A phenylalanine on a β-strand was the lone aromatic residue at this site on the ATP synthase epsilon chain from Rhodobacterales. A 90-residue helical minibinder lay across it and the neighbouring strands and loops. All structures and binding outcomes here were computed, and none came from an assay.

Target sequence: MADMMQFDLVSPERKLASGQVRAVQIPGADGDLTAMPEHAATITTLRPGVLTSEGPEGETRFVVTGGFAEITPQGTSVLAERAFPADAEGRAALDVILQEMRSKAANNSGPDKDALDKAADDLERAIASIS

Starting binder sequence: SMGIYRKLKKALEETDDLEKYLRKIIREFLKAHKEVMDQPLTKEQAKRAKEIARKFLKAVKKSQKKLNKEILKEFLEAFKELAELLEEVQ

Folding the sequences together gives this model.
Amino acid sequence: MADMMQFDLVSPERKLASGQVRAVQIPGADGDLTAMPEHAATITTLRPGVLTSEGPEGETRFVVTGGFAEITPQGTSVLAERAFPADAEGRAALDVILQEMRSKAANNSGPDKDALDKAADDLERAIASIS
Amino acid sequence: SMGIYRKLKKALEETDDLEKYLRKIIREFLKAHKEVMDQPLTKEQAKRAKEIARKFLKAVKKSQKKLNKEILKEFLEAFKELAELLEEVQ
Repeated sequence: MADMMQFDLVSPERKLASGQVRAVQIPGADGDLTAMPEHAATITTLRPGVLTSEGPEGETRFVVTGGFAEITPQGTSVLAERAFPADAEGRAALDVILQEMRSKAANNSGPDKDALDKAADDLERAIASIS
Repeated sequence: SMGIYRKLKKALEETDDLEKYLRKIIREFLKAHKEVMDQPLTKEQAKRAKEIARKFLKAVKKSQKKLNKEILKEFLEAFKELAELLEEVQ
């Protein structure tokens, strides 16, 4: 009986997590999902949102802006576009990113603007959850 | 490795299932990226690894809107650069 799986979360700038966890809640582009040991293999892209891991020392929360995850029965690997711990320093950096996304959306039109606006709305909700 | 790159390049030329190919190259990229990041890297190598990951992530964003062989070639080019870096650090 497997209680734990490997979880890795990285972005180009840093490694945010590497270790054994019981579960990971992932903000998938096609819907939220929970990865657990023995989960069927899948790959999903990420929307901006909260990524939560449950490990031996409790729950840890991160905010991601995008990227992708590979889920296998043995573990979950996430390469995030940008990722931060859900804390005060993370919030400050994410507010700057949100401003950049809103500005980029304002300079676009049609489906591209709609996608950017949706992503910014998702990020804004994730940032609000940090309080 | 460059061996896996050559197999992926040939597979792209022959594939008619673009989503299956995409899943394969994402899996191979994640594996190779972990192998690189497990090595001691110079400042320049670490910078290259960051740039390669950003190129791959940019291709992921494009694939969310549409998927075609031109976009898959962007994944493959990022993987080639990663495979070259991996051979350099091993």

The binder's second and third helices met over that phenylalanine, target Phe68. Each mutant was made from the baseline, meaning the best design so far, and compared with it. All changes were in the binder.

## Mutant 1: K50N

Lys50, on the third helix, lay against target Pro12 and Glu13. With K50N adopted, the binder was predicted to bind far more loosely. No reliable bound structure emerged, so the cause was uncertain, though asparagine may have been too short to reach this loop.

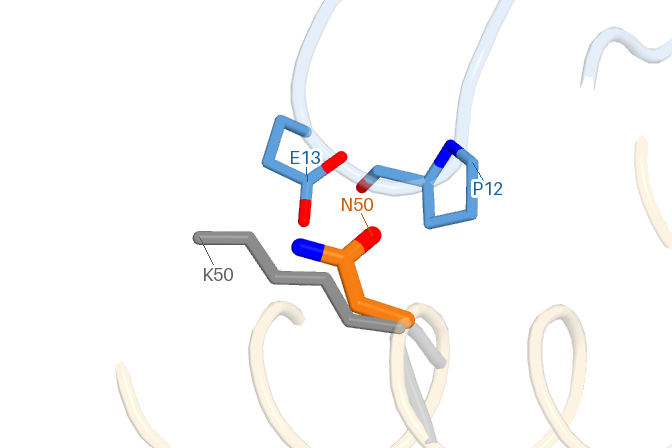
K50N laid onto the earlier design's pose, with the old side chain gray, the new one orange, and target Pro12 and Glu13 blue. These views use one predicted model apiece and draw its polar contacts as dashes; only those that persist from model to model count as bonds in the text.

## Mutant 2: I26V/R27L

On the second helix, Ile26 touched target Ile43 and Phe68, while Arg27 formed a salt bridge with target Glu70. For I26V/R27L, predicted affinity fell sharply. The model could not place this mutant with confidence, and the effects of a shorter side chain and a lost charge could not be separated.

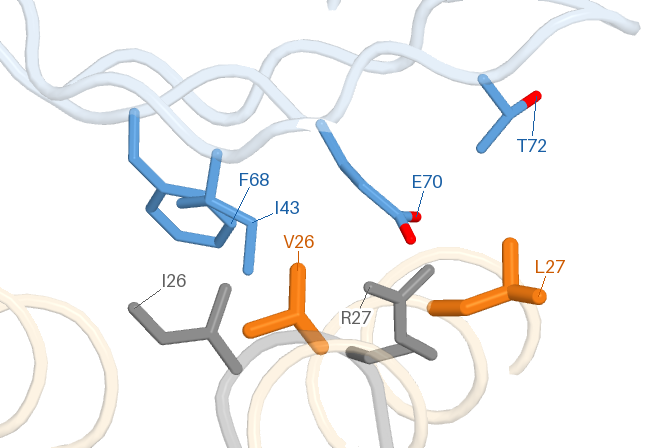
I26V/R27L with target Ile43, Phe68, Glu70 and Thr72.

## Mutant 3: I26K/H33Y

Ile26 rested on target Ile43 and Phe68, and His33, further along the helix, only grazed target Val10. The binder carrying I26K/H33Y showed a large gain in predicted affinity and became the baseline.

Lys26 kept the isoleucine's contacts and added a hydrogen bond to target Thr45, while binder Gln64 lost its own bond to that threonine. Lysine can do both jobs because its hydrocarbon stem ends in an amino group. Tyr33 covered target Val10 and Leu79, and binder Leu30 and Lys34 picked up contacts on the strands. Either change could have contributed.

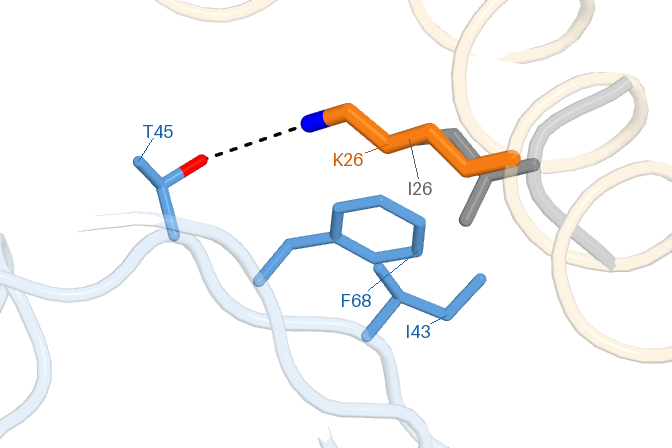
I26K with target Ile43, Thr45 and Phe68.

## Mutant 4: A53G

Ala53, on the third helix, sat against target Pro12. The predicted outcome for A53G was a gain, and the change was carried forward. Gly53 scarcely reached the proline, and binder Tyr33 lost touch with target Val10, so the contacts did not explain the improvement. Removing the methyl group may have eased crowding against the loop.

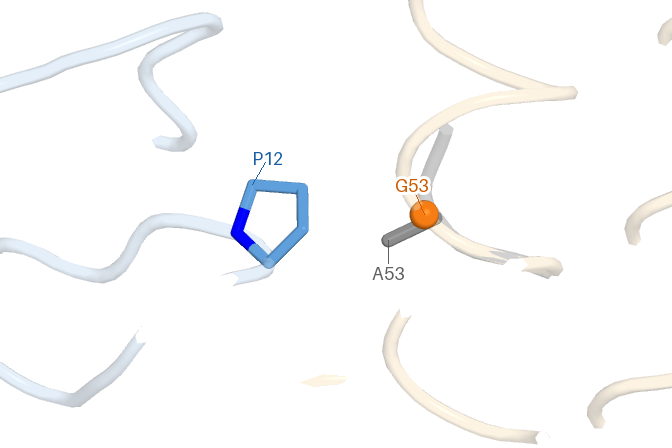
A53G with target Pro12.

## Mutant 5: F29Y/R54S

Phe29 leaned on target Leu79, while Arg54 lay on target Pro12 and paired with Glu13. With F29Y/R54S in place, modelled binding was much looser. Tyr29 still met Leu79, but Ser54 lost the salt bridge and most of the proline contact. That loss, a poorly accommodated tyrosine hydroxyl, or both could have been responsible.

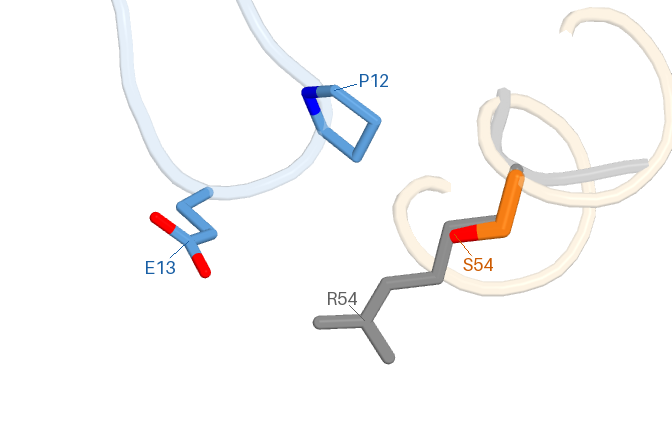
R54S with target Pro12 and Glu13.

## Mutant 6: G3E/E14T

Gly3 and Glu14, on the first helix, had no lasting contact with the target. For G3E/E14T, predicted affinity stayed about level, and the baseline was kept. The new residues also stayed clear of the target, which probably explained the lack of effect.

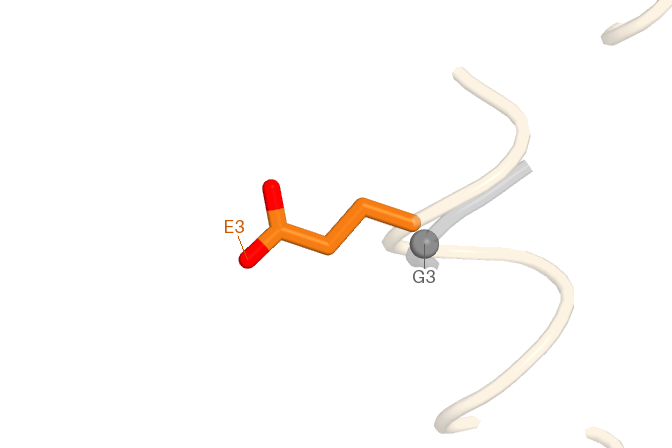
G3E, with no target residue near enough to draw.

## Mutant 7: K26I

Lys26 lay on target Ile43 and Phe68 and hydrogen-bonded to Thr45. The binder carrying the reversion K26I showed a large loss of predicted affinity. Isoleucine retained both hydrophobic contacts but could not bond to Thr45. This isolated the lysine as important in the baseline and suggested that its polar tip mattered.

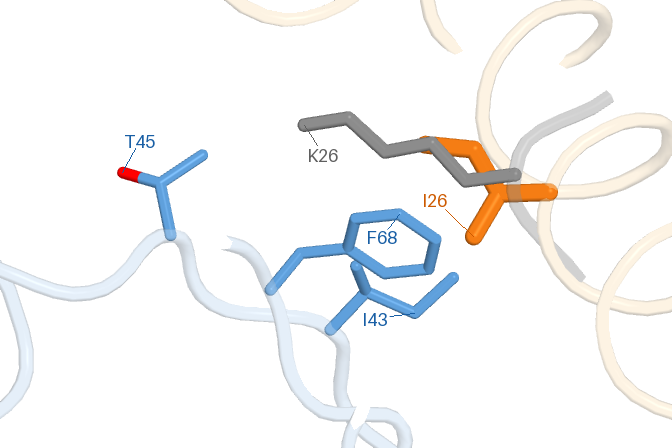
K26I with target Ile43, Thr45 and Phe68.

## Mutant 8: F56Y/K65R

On the third helix, Phe56 pressed against target Phe68, and Lys65 formed a salt bridge with target Asp112. The computed outcome for F56Y/K65R was a heavy loss. Tyr56 stayed on Phe68, while Arg65 traded the salt bridge for a hydrogen bond to the backbone of target Pro111. A hydroxyl in hydrophobic surroundings may have been costly, but neither change was tested alone.

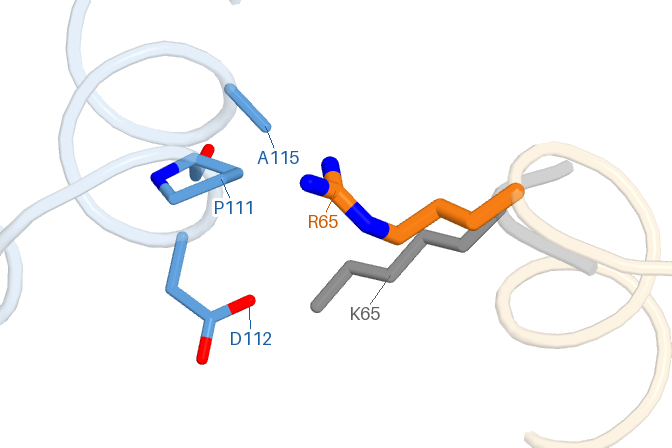
K65R with target Pro111, Asp112 and Ala115.

## Mutant 9: R27L/F29M

In this baseline, Arg27 touched target Glu70 without a salt bridge, and Phe29 met target Leu79. Once R27L/F29M was introduced, the binder was predicted to hold the target far more loosely. Leu27 reached target Ile43 as well as Glu70, while binder Lys26 lost Ile43, and Met29 hardly touched Leu79. Either disturbance might have weakened the hydrophobic packing.

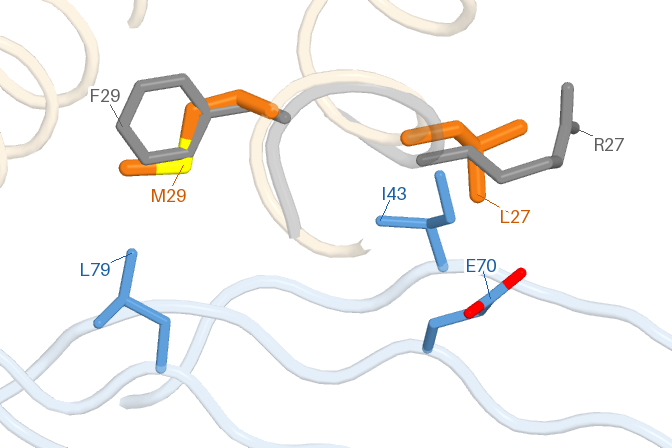
R27L/F29M with target Ile43, Glu70 and Leu79.

## Mutant 10: L30I/F75L

Leu30 sat on target Phe68, Ser77 and Leu79, whereas Phe75, on the fourth helix, was outside the interface. For L30I/F75L, computed affinity held roughly steady, and neither change was kept. Ile30 preserved those contacts and added target Val78, while Leu75 remained away from the target. A similarly sized hydrophobic residue apparently served as well at position 30.

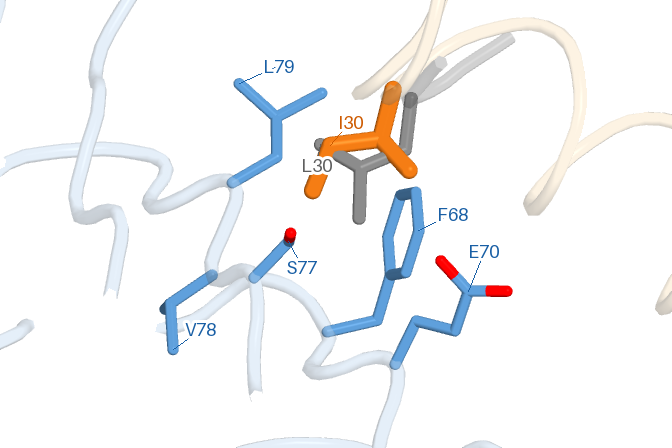
L30I with target Phe68, Ser77, Val78 and Leu79.

## Mutant 11: K50L

Lys50 now touched only target Pro12. The binder carrying K50L showed a steep loss of predicted affinity, and no dependable bound structure was obtained. Since both polar asparagine and hydrophobic leucine had fared badly, this position may have needed lysine's length or its positive charge near target Glu13.

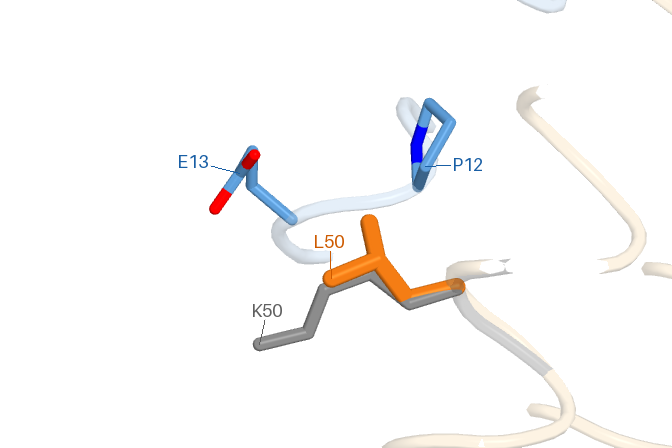
K50L laid onto the earlier design's pose, with target Pro12 and Glu13.

## Mutant 12: K34L

Lys34, on the second helix, made a salt bridge with target Asp8 and a hydrogen bond with Ser77. The predicted outcome for K34L was a wash, so lysine stayed. Leu34 gave up both bonds and settled against target Asp8 and Val10. The new packing may have compensated, or the bonds may have been worth little in competition with water.

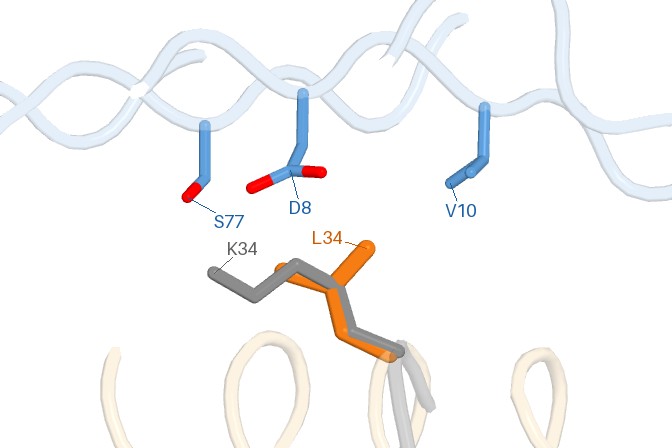
K34L with target Asp8, Val10 and Ser77.

## Mutant 13: L57E

Leu57, on the third helix, nestled against target Pro12 and Leu79. With L57E adopted, predicted binding became much looser. Glu57 lost both contacts and lay against target Glu81. Giving up hydrophobic packing while bringing like charges together was the likely cause.

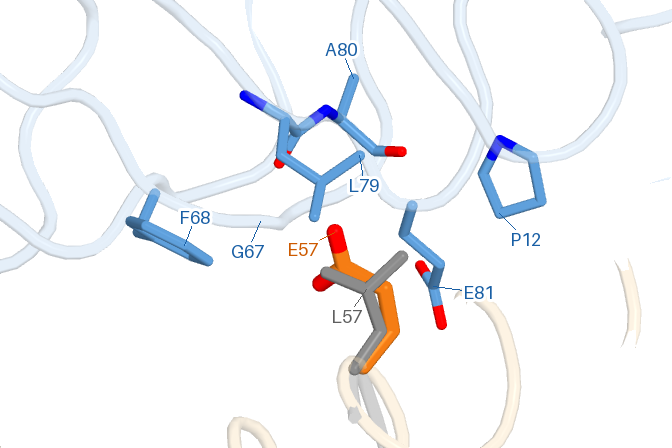
L57E with target Pro12, Leu79 and Glu81.

## Mutant 14: L30M/V60F

Leu30 and Val60 met target Phe68 from different helices, with Leu30 also on Ser77 and Leu79. For L30M/V60F, predicted affinity fell. Met30 additionally reached target Val78, and Phe60 spread onto target Thr45 and Gly67, while binder Gln64 lost Thr45. The larger ring may have crowded the site, although methionine could also have been at fault.

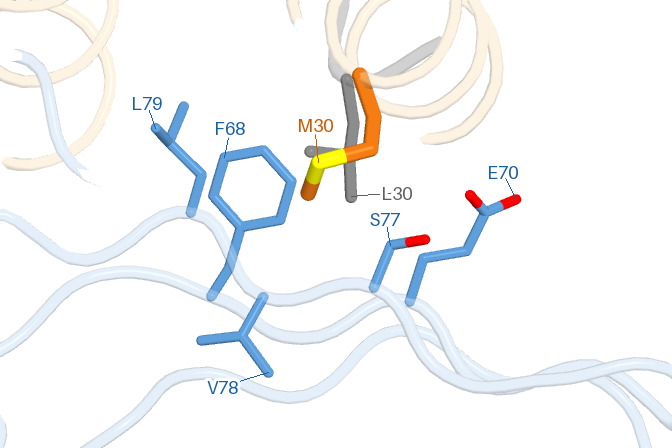
L30M with target Phe68, Ser77, Val78 and Leu79.

## Mutant 15: F29W

Phe29 rested on target Leu79. Compared with the baseline, the binder carrying F29W showed a large loss of modelled affinity. Trp29 kept the contact, but neighbouring binder Leu30 lost its own with Leu79, suggesting that the bulkier ring disrupted a close fit.

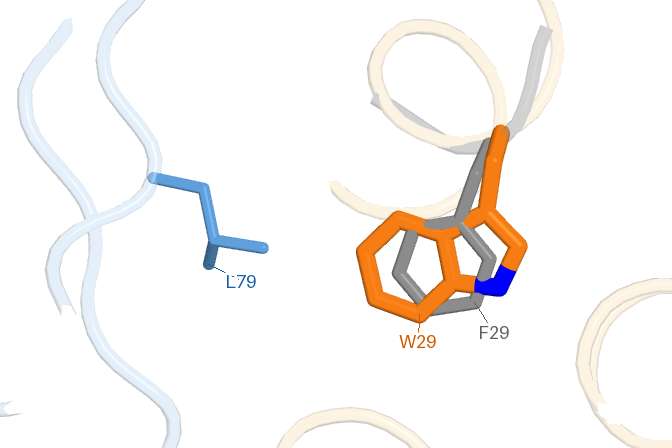
F29W with target Leu79.

## Mutant 16: K26A/V36L

Lys26 spanned target Ile43, Thr45 and Phe68, while Val36 made no steady contact. The predicted outcome for K26A/V36L was a large loss. Ala26 touched only Phe68, and Leu36 remained uninvolved. Binder Gln64 regained its hydrogen bond to Thr45, apparently without making up the difference. Given the earlier reversion, removal of the lysine was the likelier cause.

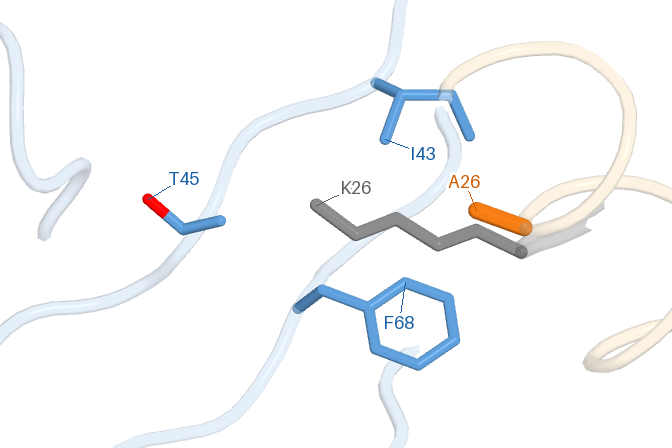
K26A with target Ile43, Thr45 and Phe68.

## Mutant 17: Y33F

Tyr33 lay against target Leu79. With Y33F in place, the binder was predicted to bind about as before, and tyrosine was retained. Phe33 touched target Val10 and Pro12 as well as Leu79. The hydroxyl therefore seemed dispensable, with either ring suiting this hydrophobic patch.

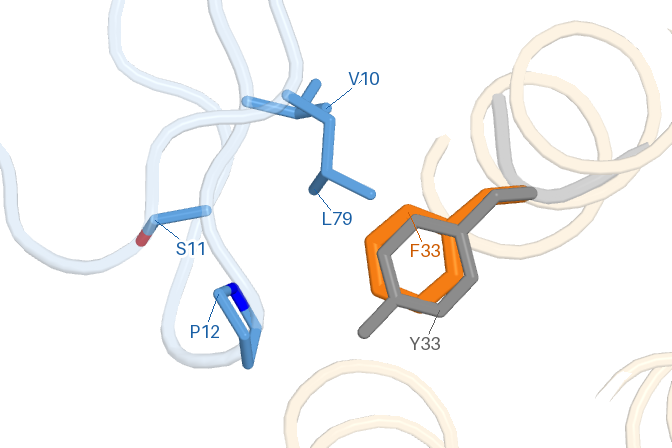
Y33F with target Val10, Pro12 and Leu79.

## Mutant 18: K34Y

Lys34 bonded to target Asp8 and Ser77. For K34Y, predicted affinity stayed about level, and the baseline stood. Tyr34 lay across target Asp8, Val10 and Ser77 and hydrogen-bonded to the backbone of Asp8, Leu9, Val10 and Val78. As with leucine, one set of interactions seemed simply to replace another.

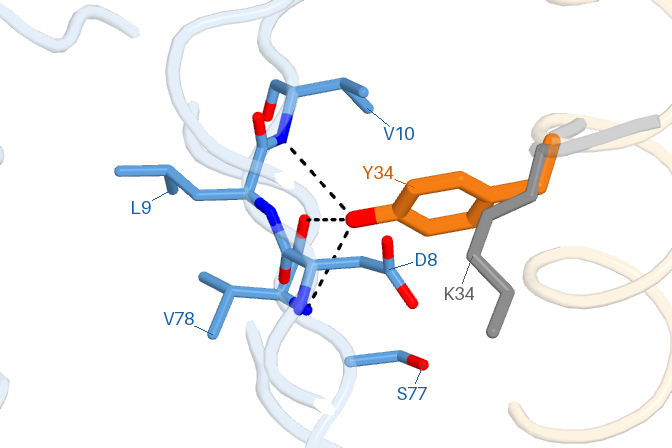
K34Y with target Asp8, Leu9, Val10, Ser77 and Val78.

## Mutant 19: R27M/K65R

Arg27 touched target Glu70, and Lys65 paired with target Asp112. The binder carrying R27M/K65R showed essentially no change in predicted affinity and was not carried forward. Met27 still met Glu70, suggesting that a long, flexible side chain sufficed without a charge. Arg65 kept the salt bridge this time, which pointed to F56Y as the likelier source of the loss in mutant 8.

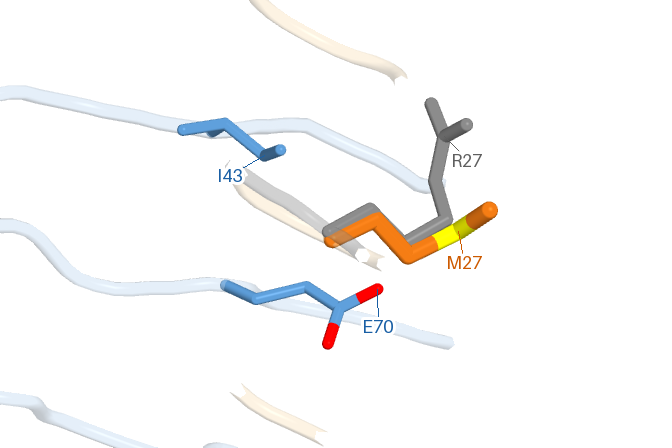
R27M with target Ile43 and Glu70.

## The resulting design

The best design was mutant 4, which carried I26K/H33Y/A53G. It was predicted to bind far more tightly than the starting binder, with a confidently modelled interface.

Final binder sequence: SMGIYRKLKKALEETDDLEKYLRKIKREFLKAYKEVMDQPLTKEQAKRAKEIGRKFLKAVKKSQKKLNKEILKEFLEAFKELAELLEEVQ

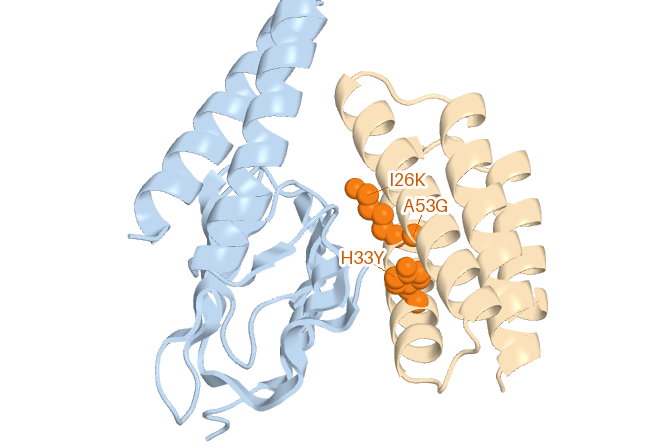
The final complex, with the target pale blue, the binder pale orange, and the side chains that differ from the start as orange spheres.

## What the target wanted

The predictions favored a close hydrophobic fit over target Phe68 and Leu79, supplied by binder Phe29, Leu30, Tyr33, Phe56, Leu57 and Val60. Isoleucine was tolerated at position 30 and phenylalanine at 33. Beside this patch, they favored lysine at 26, long enough to cover target Ile43 and Phe68 and able to hydrogen-bond to Thr45.

At the loop bearing target Pro12 and Glu13, they favored lysine at binder position 50 and glycine over alanine at 53, and possibly the salt-bridging Arg54. Around the edge, binder Lys61, Lys65 and Asp38 paired with target Glu81, Asp112 and Lys15, though the value of these pairs was not isolated. Position 34 accepted lysine, leucine or tyrosine.

The clearest things to avoid, according to the predictions, were tryptophan at 29, glutamate at 57, and replacing Lys26 or Lys50 with shorter, uncharged residues. Leucine at 27, tyrosine or methionine at 29, tyrosine at 56 and phenylalanine at 60 were also suspect, but appeared only alongside other changes. Extra contacts alone did not reliably raise predicted affinity.